The target is a bacterial polymerase beta nucleotidyltransferase domain-containing protein.

Target sequence: MNKAFGLSAQDRKKIISVFQKFPEVERVVIYGSRAKGNYRPASDIDLTIMNRVGWQTFLSIENALDDVLLPYKIDLSIYDQIDNPDLVDHIQRVGTVFYEKESGK

Starting minibinder sequence: SMELTRRLRAKLLEVLREIIRRGGRAGPRQAEQLQEVARGMGVNFEPRDFEAFVRYVQREVAKGVPLEEIARTVMDMLEEAR

Computed backbone of the complex, before any changes:
């Protein structure tokens, strides 16, 4: 793996498996220290969904991530709803695709 | 209608203030109030959704996000869901 973000392959697969359950999710980007490479072992996992999803989908993803019981705090957001311009700039500069839905048929 | 949406946003802001005041002790009253907002937008609400919602709100507040911005984001998610 060229980019592991300081996470084991198993932990990455567990998180990706959550997103795979929600066909409305098209693309998730990781940012913050894990994308920059200056993370600590206990650093948060900062994720943002690049496409729009609704309330039930967002909260269901939150619950599903919580149910995985990983030893990390996962900060999930929806990119188009971020109003902080410094955060948007950061994501644009260092954000790396974490999960992308396979093109369908 | 615009008037219904405005009343629902005001109710939602009230719920957010109470969640912050009560923290992890937010309970059945706040869940009922949130359910009223969601139903007003035509969106189903599950009991686990309240727990996830409280976690989400507390996380955003800890990051310094103003309550008005959190309410706008939630209303946008509700509109996207219907």
């Amino acid at each position: 793996m060229n980019k592991a973000f300081g996470l084991s392959a198993q932990d990455r697969k567990k998180i990706i498996s959550v997103f795979q359950k929600f066909p409305e999710v098209e693309r998730v980007v990781i940012y913050g220290s894990r994308a920059k490479g200056n993370y600590r072992p206990a650093s948060d996992i900062d994720l943002t969904i690049m496409n729009r999803v609704g309330w039930q989908t967002f909260l269901s993803i939150e619950n599903a991530l919580d149910d995985v019981l990983l030893p990390y705090k996962i900060d999930l957001s929806i990119y188009d709803q971020i109003d902080n311009p410094d955060l948007v700039d950061h994501i644009q500069r260092v954000g790396t695709v974490f999960y992308e839905k396979e093109s369908g048929k | 209608s615009m008037e219904l949406t405005r009343r629902l946003r005001a109710k939602l802001l009230e719920v957010l203030r109470e969640i912050i005041r009560r923290g992890g002790r937010a309970g059945p009253r706040q869940a009922e109030q949130l359910q009223e907002v969601a139903r007003g937008m035509g969106v189903n609400f599950e009991p686990r959704d309240f727990e996830a919602f409280v976690r989400y709100v507390q996380r955003e507040v800890a990051k310094g996000v103003p309550l008005e911005e959190i309410a706008r984001t939630v209303m946008d998610m509700l509109e996207e869901a219907r």

All structures and binding effects here are model predictions, so experiments could tell a different story.

## Design 1: Arg48

Mutating Arg48 to Tyr, in the binder's third helix, is predicted to diminish binding sharply. The arginine forms a salt bridge with target Asp67 and lies against target Asn63, with a backbone hydrogen bond there too. With tyrosine, the binder cannot be placed reliably, perhaps because a neutral ring cannot replace the charge pair. The starting sequence remains the running best.

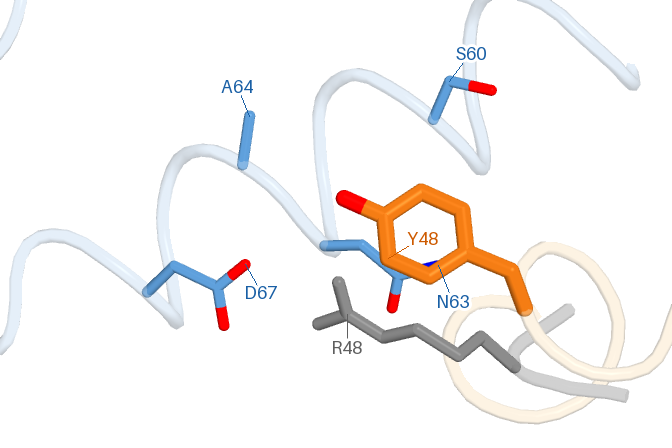
Arg48 to Tyr, with the old side chain in gray, the new one in orange, and target Ser60, Asn63, Ala64 and Asp67 in blue. The close-ups each come from a single predicted structure, whose polar contacts are dashed; some don't hold up in repeat predictions, and the text doesn't count them.

## Design 2: Leu78

Leu78 to Val, in the binder's fourth helix, is predicted to be helpful. Both side chains touch target Trp55, and binder Glu80 gains a salt bridge to target Arg52. The smaller residue may let the helix settle differently against the tryptophan. Val78 is carried forward.

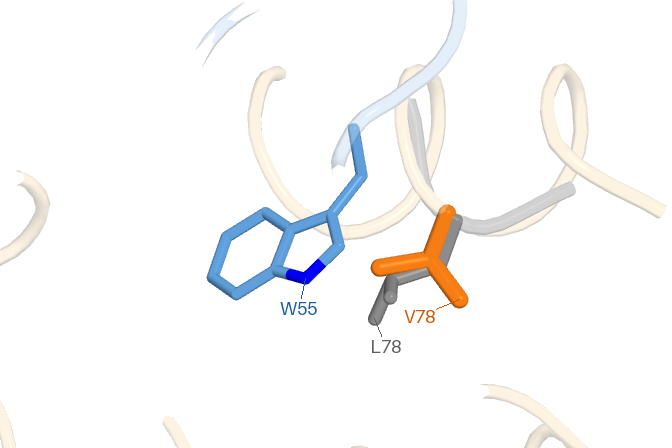
Leu78 to Val beside target Trp55.

## Design 3: Ala52

With Ala52 to Met in helix 3, the design is a far poorer predicted binder. Alanine rests against target Leu59, whereas the methionine variant has no dependable docking arrangement. There is probably too little room for a long side chain, and Ala52 stays.

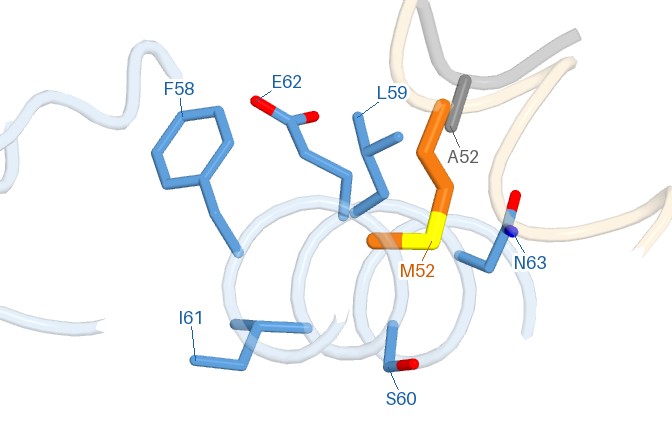
Ala52 to Met, overlaid on the earlier pose, with target residues Phe58 through Asn63.

## Design 4: Phe45, Arg59 and Asp76

Together, Phe45 to Asp in a loop, Arg59 to Leu in helix 3 and Asp76 to Glu in helix 4 are expected to reduce affinity greatly. Binder Phe45 had touched target Trp55, while binder Asp76 only grazed target Gln81. Binder Arg59 had formed salt bridges with target Glu62 and Asp75 and a hydrogen bond to the backbone of target Leu76.

No reliable complex emerges. Leucine can make none of the arginine's polar interactions, which makes it a suspect, but this design cannot separate the three mutations. All are dropped.

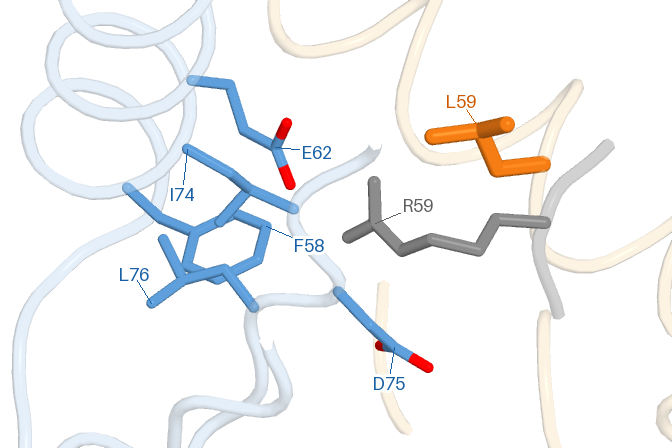
Arg59 to Leu, overlaid on the earlier pose, near target Glu62, Asp75 and Leu76.

## Design 5: Ala81

Ala81 to Asn, at the end of helix 4, is predicted to be harmless but no improvement. Alanine touches target Gly54. Asparagine also reaches target Trp55 and Gln56 and hydrogen bonds to their backbones. Those bonds may only repay the cost of taking the amide out of water. The running best keeps Ala81.

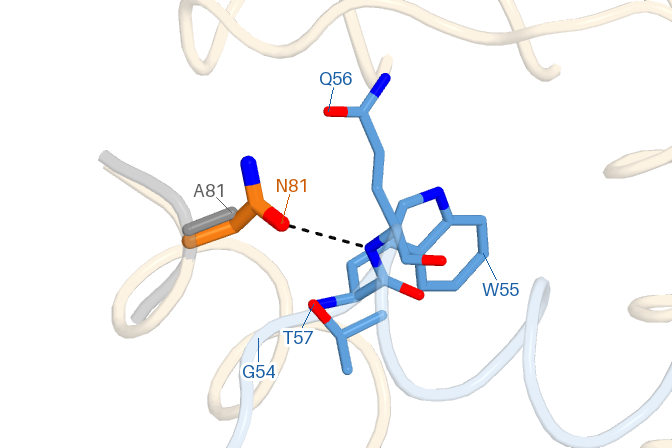
Ala81 to Asn alongside target Gly54, Trp55, Gln56 and Thr57.

## Design 6: Arg59

The binder is predicted to bind far more weakly with Arg59 to Asp alone. It has no trustworthy placement on the target. A short, negative side chain replaces the positive one that bridged target Glu62 and Asp75, so attraction likely turns into repulsion. Arg59 is retained.

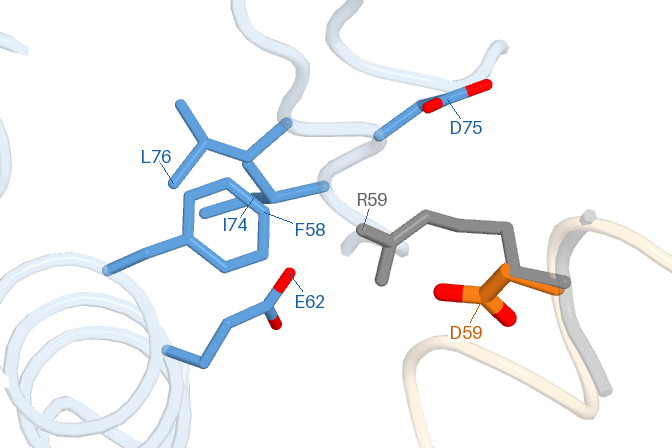
Arg59 to Asp, superimposed on the earlier pose, with target Glu62, Asp75 and Leu76.

## Design 7: Asp49

Asp49 to Leu, in helix 3, is predicted to boost binding substantially. Both residues sit against target Leu59, but a carboxylate is a poor partner for a hydrocarbon side chain. Leucine can cover that surface without burying a charge, which plausibly explains the gain.

The surrounding contacts shift too. Binder Thr73 and Glu80 now meet target Trp55, with Glu80 hydrogen bonding to its backbone. Binder Phe45 and Phe53 leave that tryptophan, and binder Asn44 loses its hydrogen bond with target Gln56. This design becomes the running best.

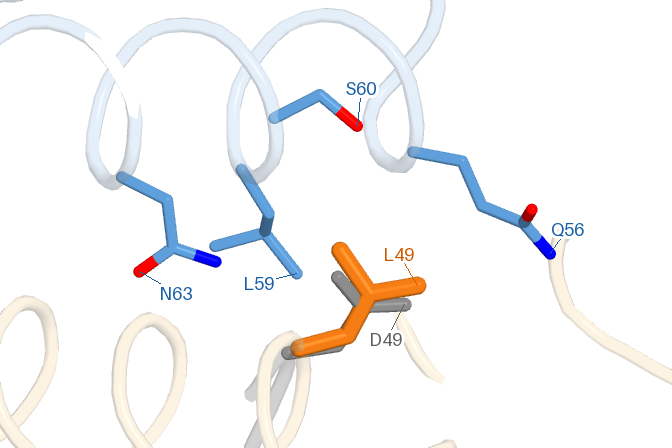
Asp49 to Leu among target Gln56, Leu59, Ser60 and Asn63.

## Design 8: Ile20, Glu69 and Ala81

Combining Ile20 to Gln, Glu69 to Gln and Ala81 to Met gives a better predicted binder. Position 20, in helix 1, has no lasting contact with the target either way. In helix 4, Gln69 still touches target Asp83 but no longer puts a negative charge beside it. Met81 lies against target Gln56 and Leu59, where alanine only brushed Gln56.

Elsewhere, binder Leu49 picks up target Gln56 and binder Tyr56 picks up target Trp55, while binder Glu80 lets go of target Gly54 and Gln56. Less repulsion and more nonpolar contact could both contribute, though neither is tested alone. All three mutations are carried forward.

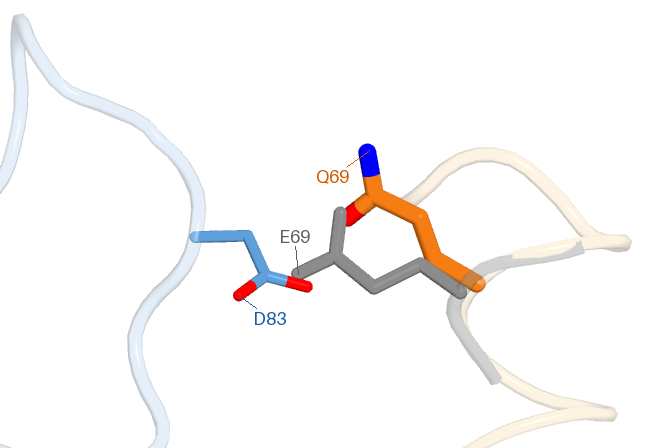
Glu69 to Gln next to target Asp83.

## Design 9: Arg59

Arg59 to Tyr is predicted to be very harmful. The tyrosine hydrogen bonds to target Asp44 and Asp75 and touches target Lys73. However, the salt bridges to target Glu62 and Asp75 disappear, as does the bond to the target Leu76 backbone. Neutral hydrogen bonds seem a poor substitute for a positive charge in this acidic patch, and the arginine stays.

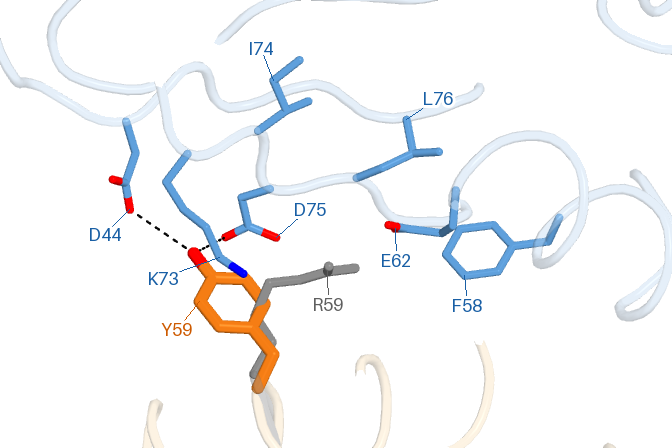
Arg59 to Tyr amid target Asp44, Glu62, Lys73, Asp75 and Leu76.

## Design 10: Met81

Predicted affinity is essentially unchanged by Met81 to Leu. Leucine keeps the contact with target Gln56 and trades target Leu59 for Trp55, while binder Arg48 adds a salt bridge to target Asp66. This end of the helix appears to accept either nonpolar residue. Met81 remains in the running best.

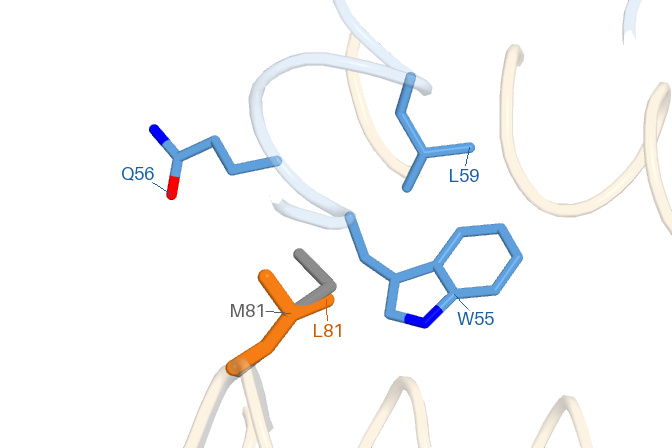
Met81 to Leu with target Trp55, Gln56 and Leu59.

## Design 11: Glu80

Changing Glu80 to Pro in helix 4 is expected to reduce affinity markedly. Glutamate lies against target Trp55 and hydrogen bonds to its backbone, whereas proline makes no persistent contact. Binder Arg55 also loses its close fit against target Asp66. Proline has no backbone NH, so it may distort the end of the helix as well as removing the bond. Glu80 is kept.

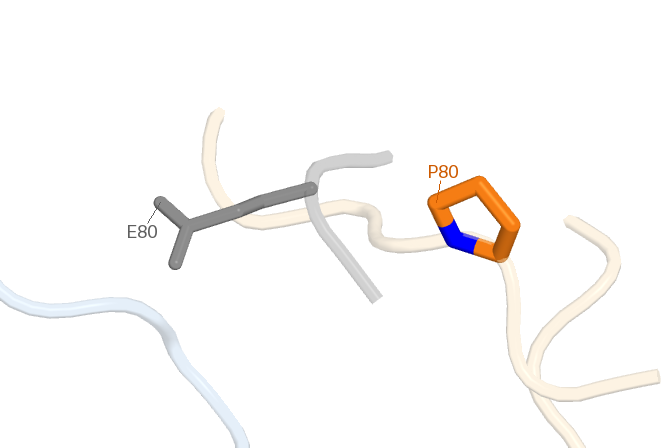
Glu80 to Pro, with the old binder overlaid on the new pose and no target residue near enough to draw.

## Design 12: Arg48, Arg59 and Met77

A design carrying Arg48 to Asn, Arg59 to His and Met77 to Phe is predicted to bind much more weakly. Its position on the target is too uncertain to read contacts from. Both binder arginines give way to shorter, largely neutral residues, and a rigid ring replaces the flexible helix 4 methionine that met target Trp55. Lost salt bridges could be explanation enough, so the effect of Phe77 is unknown. None is adopted.

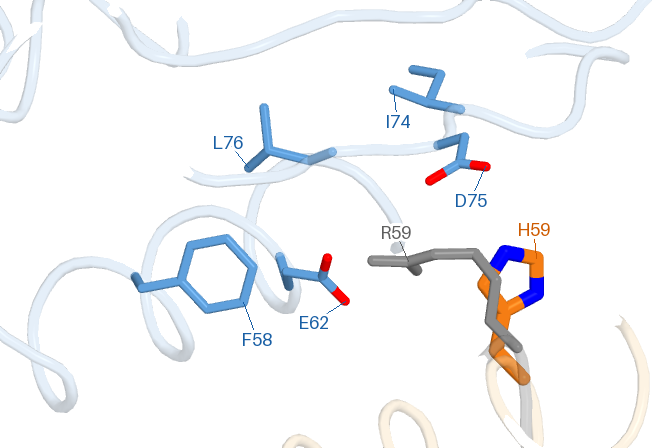
Arg59 to His near target Phe58, Glu62, Asp75 and Leu76.

## Design 13: Arg48, Phe53 and Arg59

Arg48 to Tyr, Phe53 to Asn and Arg59 to Pro, all in helix 3, are together predicted to diminish binding severely. No convincing bound structure results. The set removes both arginines' charges and the ring that touched target Leu59, and it puts a proline inside the helix. Any of these could contribute, and the running best is unchanged.

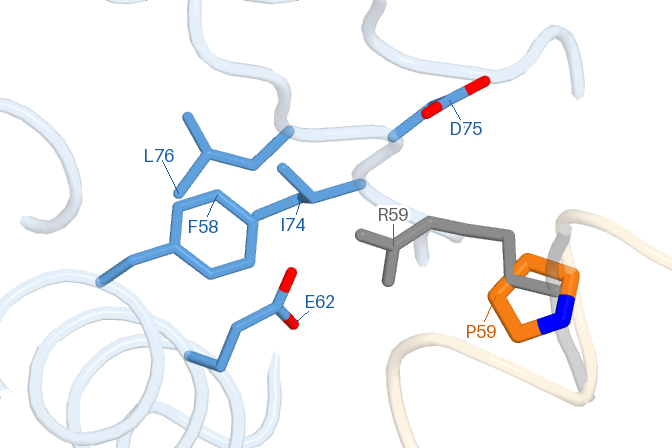
Arg59 to Pro, overlaid on the earlier pose, facing target Glu62, Asp75 and Leu76.

## Design 14: Arg55, Arg72 and Glu80

Arg55 to Lys, Arg72 to Leu and Glu80 to Asp make for a poorer predicted binder. In helix 3, Lys55 preserves the salt bridge to target Asp66 but lacks arginine's hydrogen bond to target Asn63. In helix 4, Leu72 gives up a marginal contact with target Asp83, Asp80 retains the interactions with target Trp55, and binder Asp76 gains a hydrogen bond to that tryptophan.

The lost Asn63 bond is a reasonable suspect, since arginine's broad tip serves two partners more easily than lysine's, but it is not isolated here. The set is discarded.

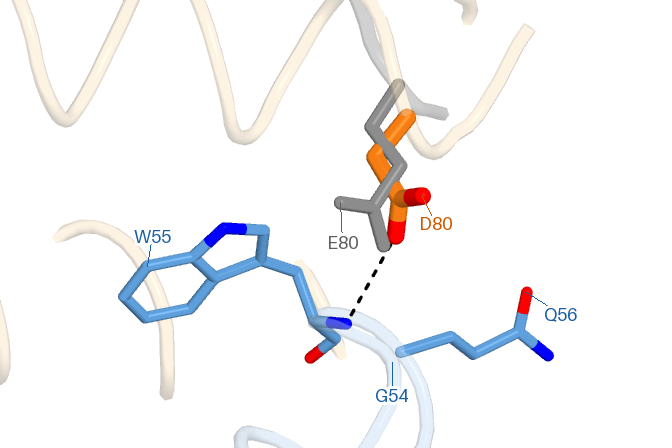
Glu80 to Asp beside target Gly54, Trp55 and Gln56.

## Design 15: Arg48, Arg59 and Met77

The combination of Arg48 to Ala, Arg59 to Tyr and Met77 to Phe is predicted to be highly harmful. The binder finds no reliable position, and it lacks the charges that paired with target Asp67, Glu62 and Asp75. Tyr59 alone already carries a large predicted penalty, so this says little about the other two mutations. None is kept.

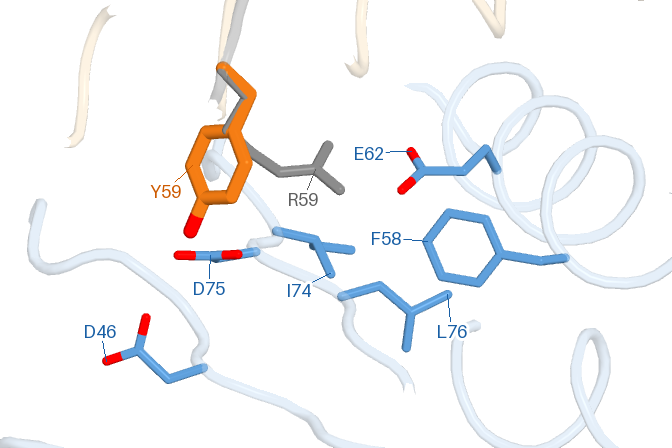
Arg59 to Tyr, superimposed on the earlier pose, with target Asp46, Glu62, Asp75 and Leu76.

## Design 16: Thr73

Thr73 to Ile, in helix 4, is expected to leave affinity about where it is. Both beta-branched residues lean on target Trp55, and no other contact changes. The threonine hydroxyl therefore seems dispensable, although the running best keeps Thr73.

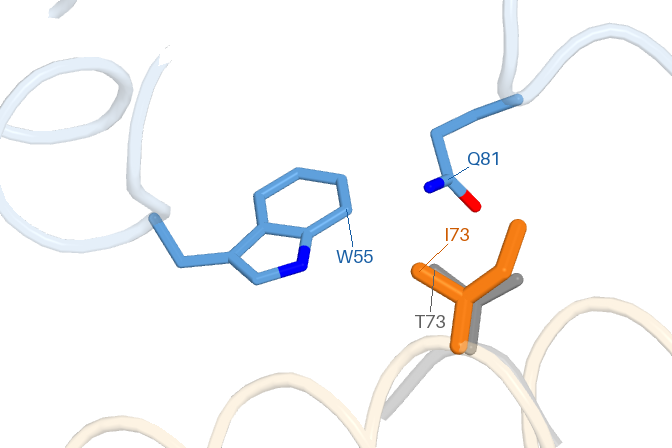
Thr73 to Ile near target Trp55 and Gln81.

## Design 17: Lys63

With Lys63 to Arg in helix 3, the binder is predicted to bind more weakly. Either residue forms a salt bridge with target Asp75, but only lysine also nestles against it. Meanwhile, binder Glu60 no longer sits near the like-charged Asp75, and binder Glu80 gains contact with target Gly54. These mixed changes do not clearly explain the result. Lys63 stays.

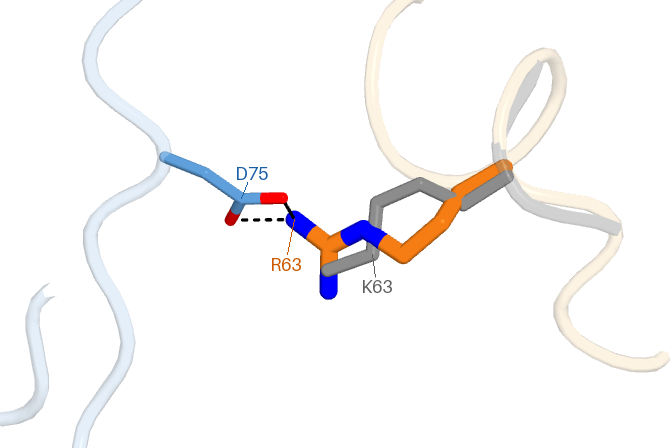
Lys63 to Arg next to target Asp75.

## Design 18: Ala52, Phe53 and Tyr56

Mutating Ala52 to Gln, Phe53 to Leu and Tyr56 to Asn in helix 3 is expected to reduce affinity greatly. Gln52 spreads across target Leu59, Glu62 and Asn63, while Leu53 hardly reaches Leu59. Asn56 touches target Leu59 and hydrogen bonds to target Glu62, but tyrosine's contacts with target Trp55 and Phe58 are gone.

Binder Arg48, Arg55 and Arg59 also lose some of their contacts. Crowding at position 52 and lost aromatic surface are both plausible causes. The running best stands.

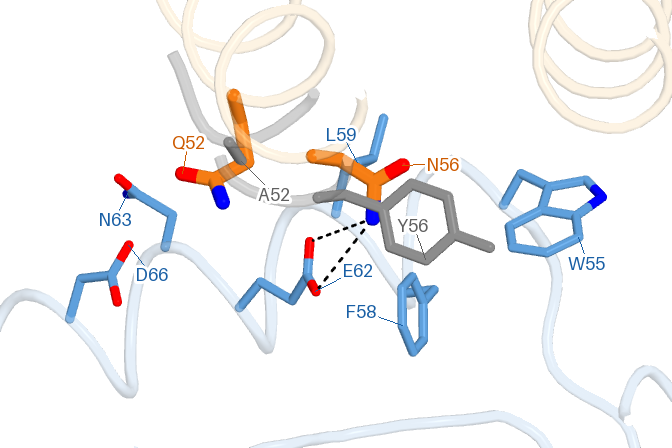
Ala52 to Gln and Tyr56 to Asn against target Trp55, Phe58, Leu59, Glu62 and Asn63.

## Design 19: Ala52

Ala52 to Val yields a much poorer predicted binder. Valine meets target Glu62 and Asn63 instead of Leu59. Binder Arg48 loses its backbone hydrogen bond with target Asn63, and binder Leu49 and Phe53 lose target Gln56 and Leu59, respectively. Even modest extra bulk appears to unseat helix 3, which also fits the methionine and glutamine results. Alanine is retained.

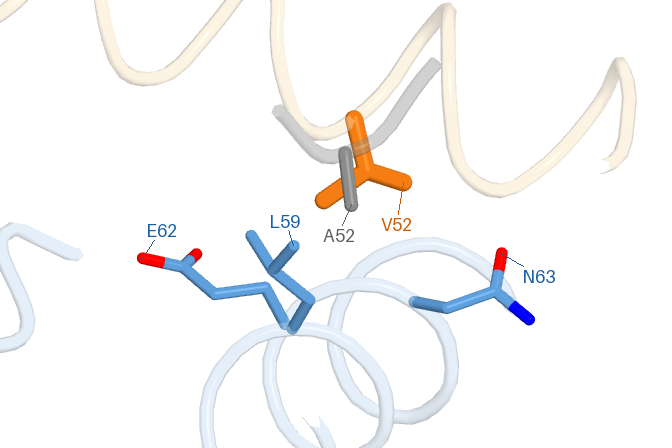
Ala52 to Val with target Leu59, Glu62 and Asn63.

## The best design and what the target wants

Design 8 is the best overall and a far better predicted binder than the start. It carries Ile20 to Gln, Asp49 to Leu, Glu69 to Gln, Leu78 to Val and Ala81 to Met.

Final sequence: SMELTRRLRAKLLEVLREIQRRGGRAGPRQAEQLQEVARGMGVNFEPRLFEAFVRYVQREVAKGVPLEQIARTVMDMVEEMR

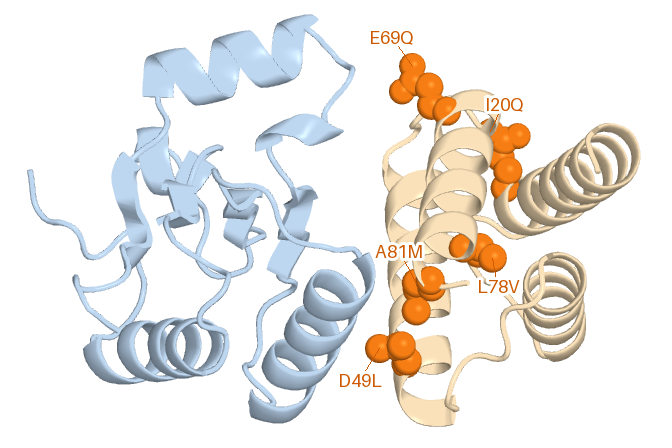
The whole final complex, with the target in pale blue, the binder in pale orange and the side chains that differ from the start as orange spheres.

The predictions favor positive side chains along binder helix 3, facing the target's acidic residues. The clearest cases are Arg59, opposite target Glu62 and Asp75, and Arg48, opposite target Asp67. Lysine is preferred to arginine at binder position 63. Binder Arg55 suits target Asn63 and Asp66, though it is changed only in combination.

Around target Trp55, Phe58 and Leu59, the predictions favor a close nonpolar fit, especially leucine at binder position 49, a small alanine at 52 and valine over leucine at 78. Binder Phe53, Tyr56 and Met77 also cover this surface, but their individual worth is untested. Binder Glu80 adds a hydrogen bond to the target Trp55 backbone, and a neutral residue at 69 may help beside target Asp83. Binder positions 73 and 81 tolerate the alternatives tried.

On this evidence, the things to avoid in the binder are losing the charge at 48 or 59, placing an acid at 49, adding bulk at 52 and putting proline at 80.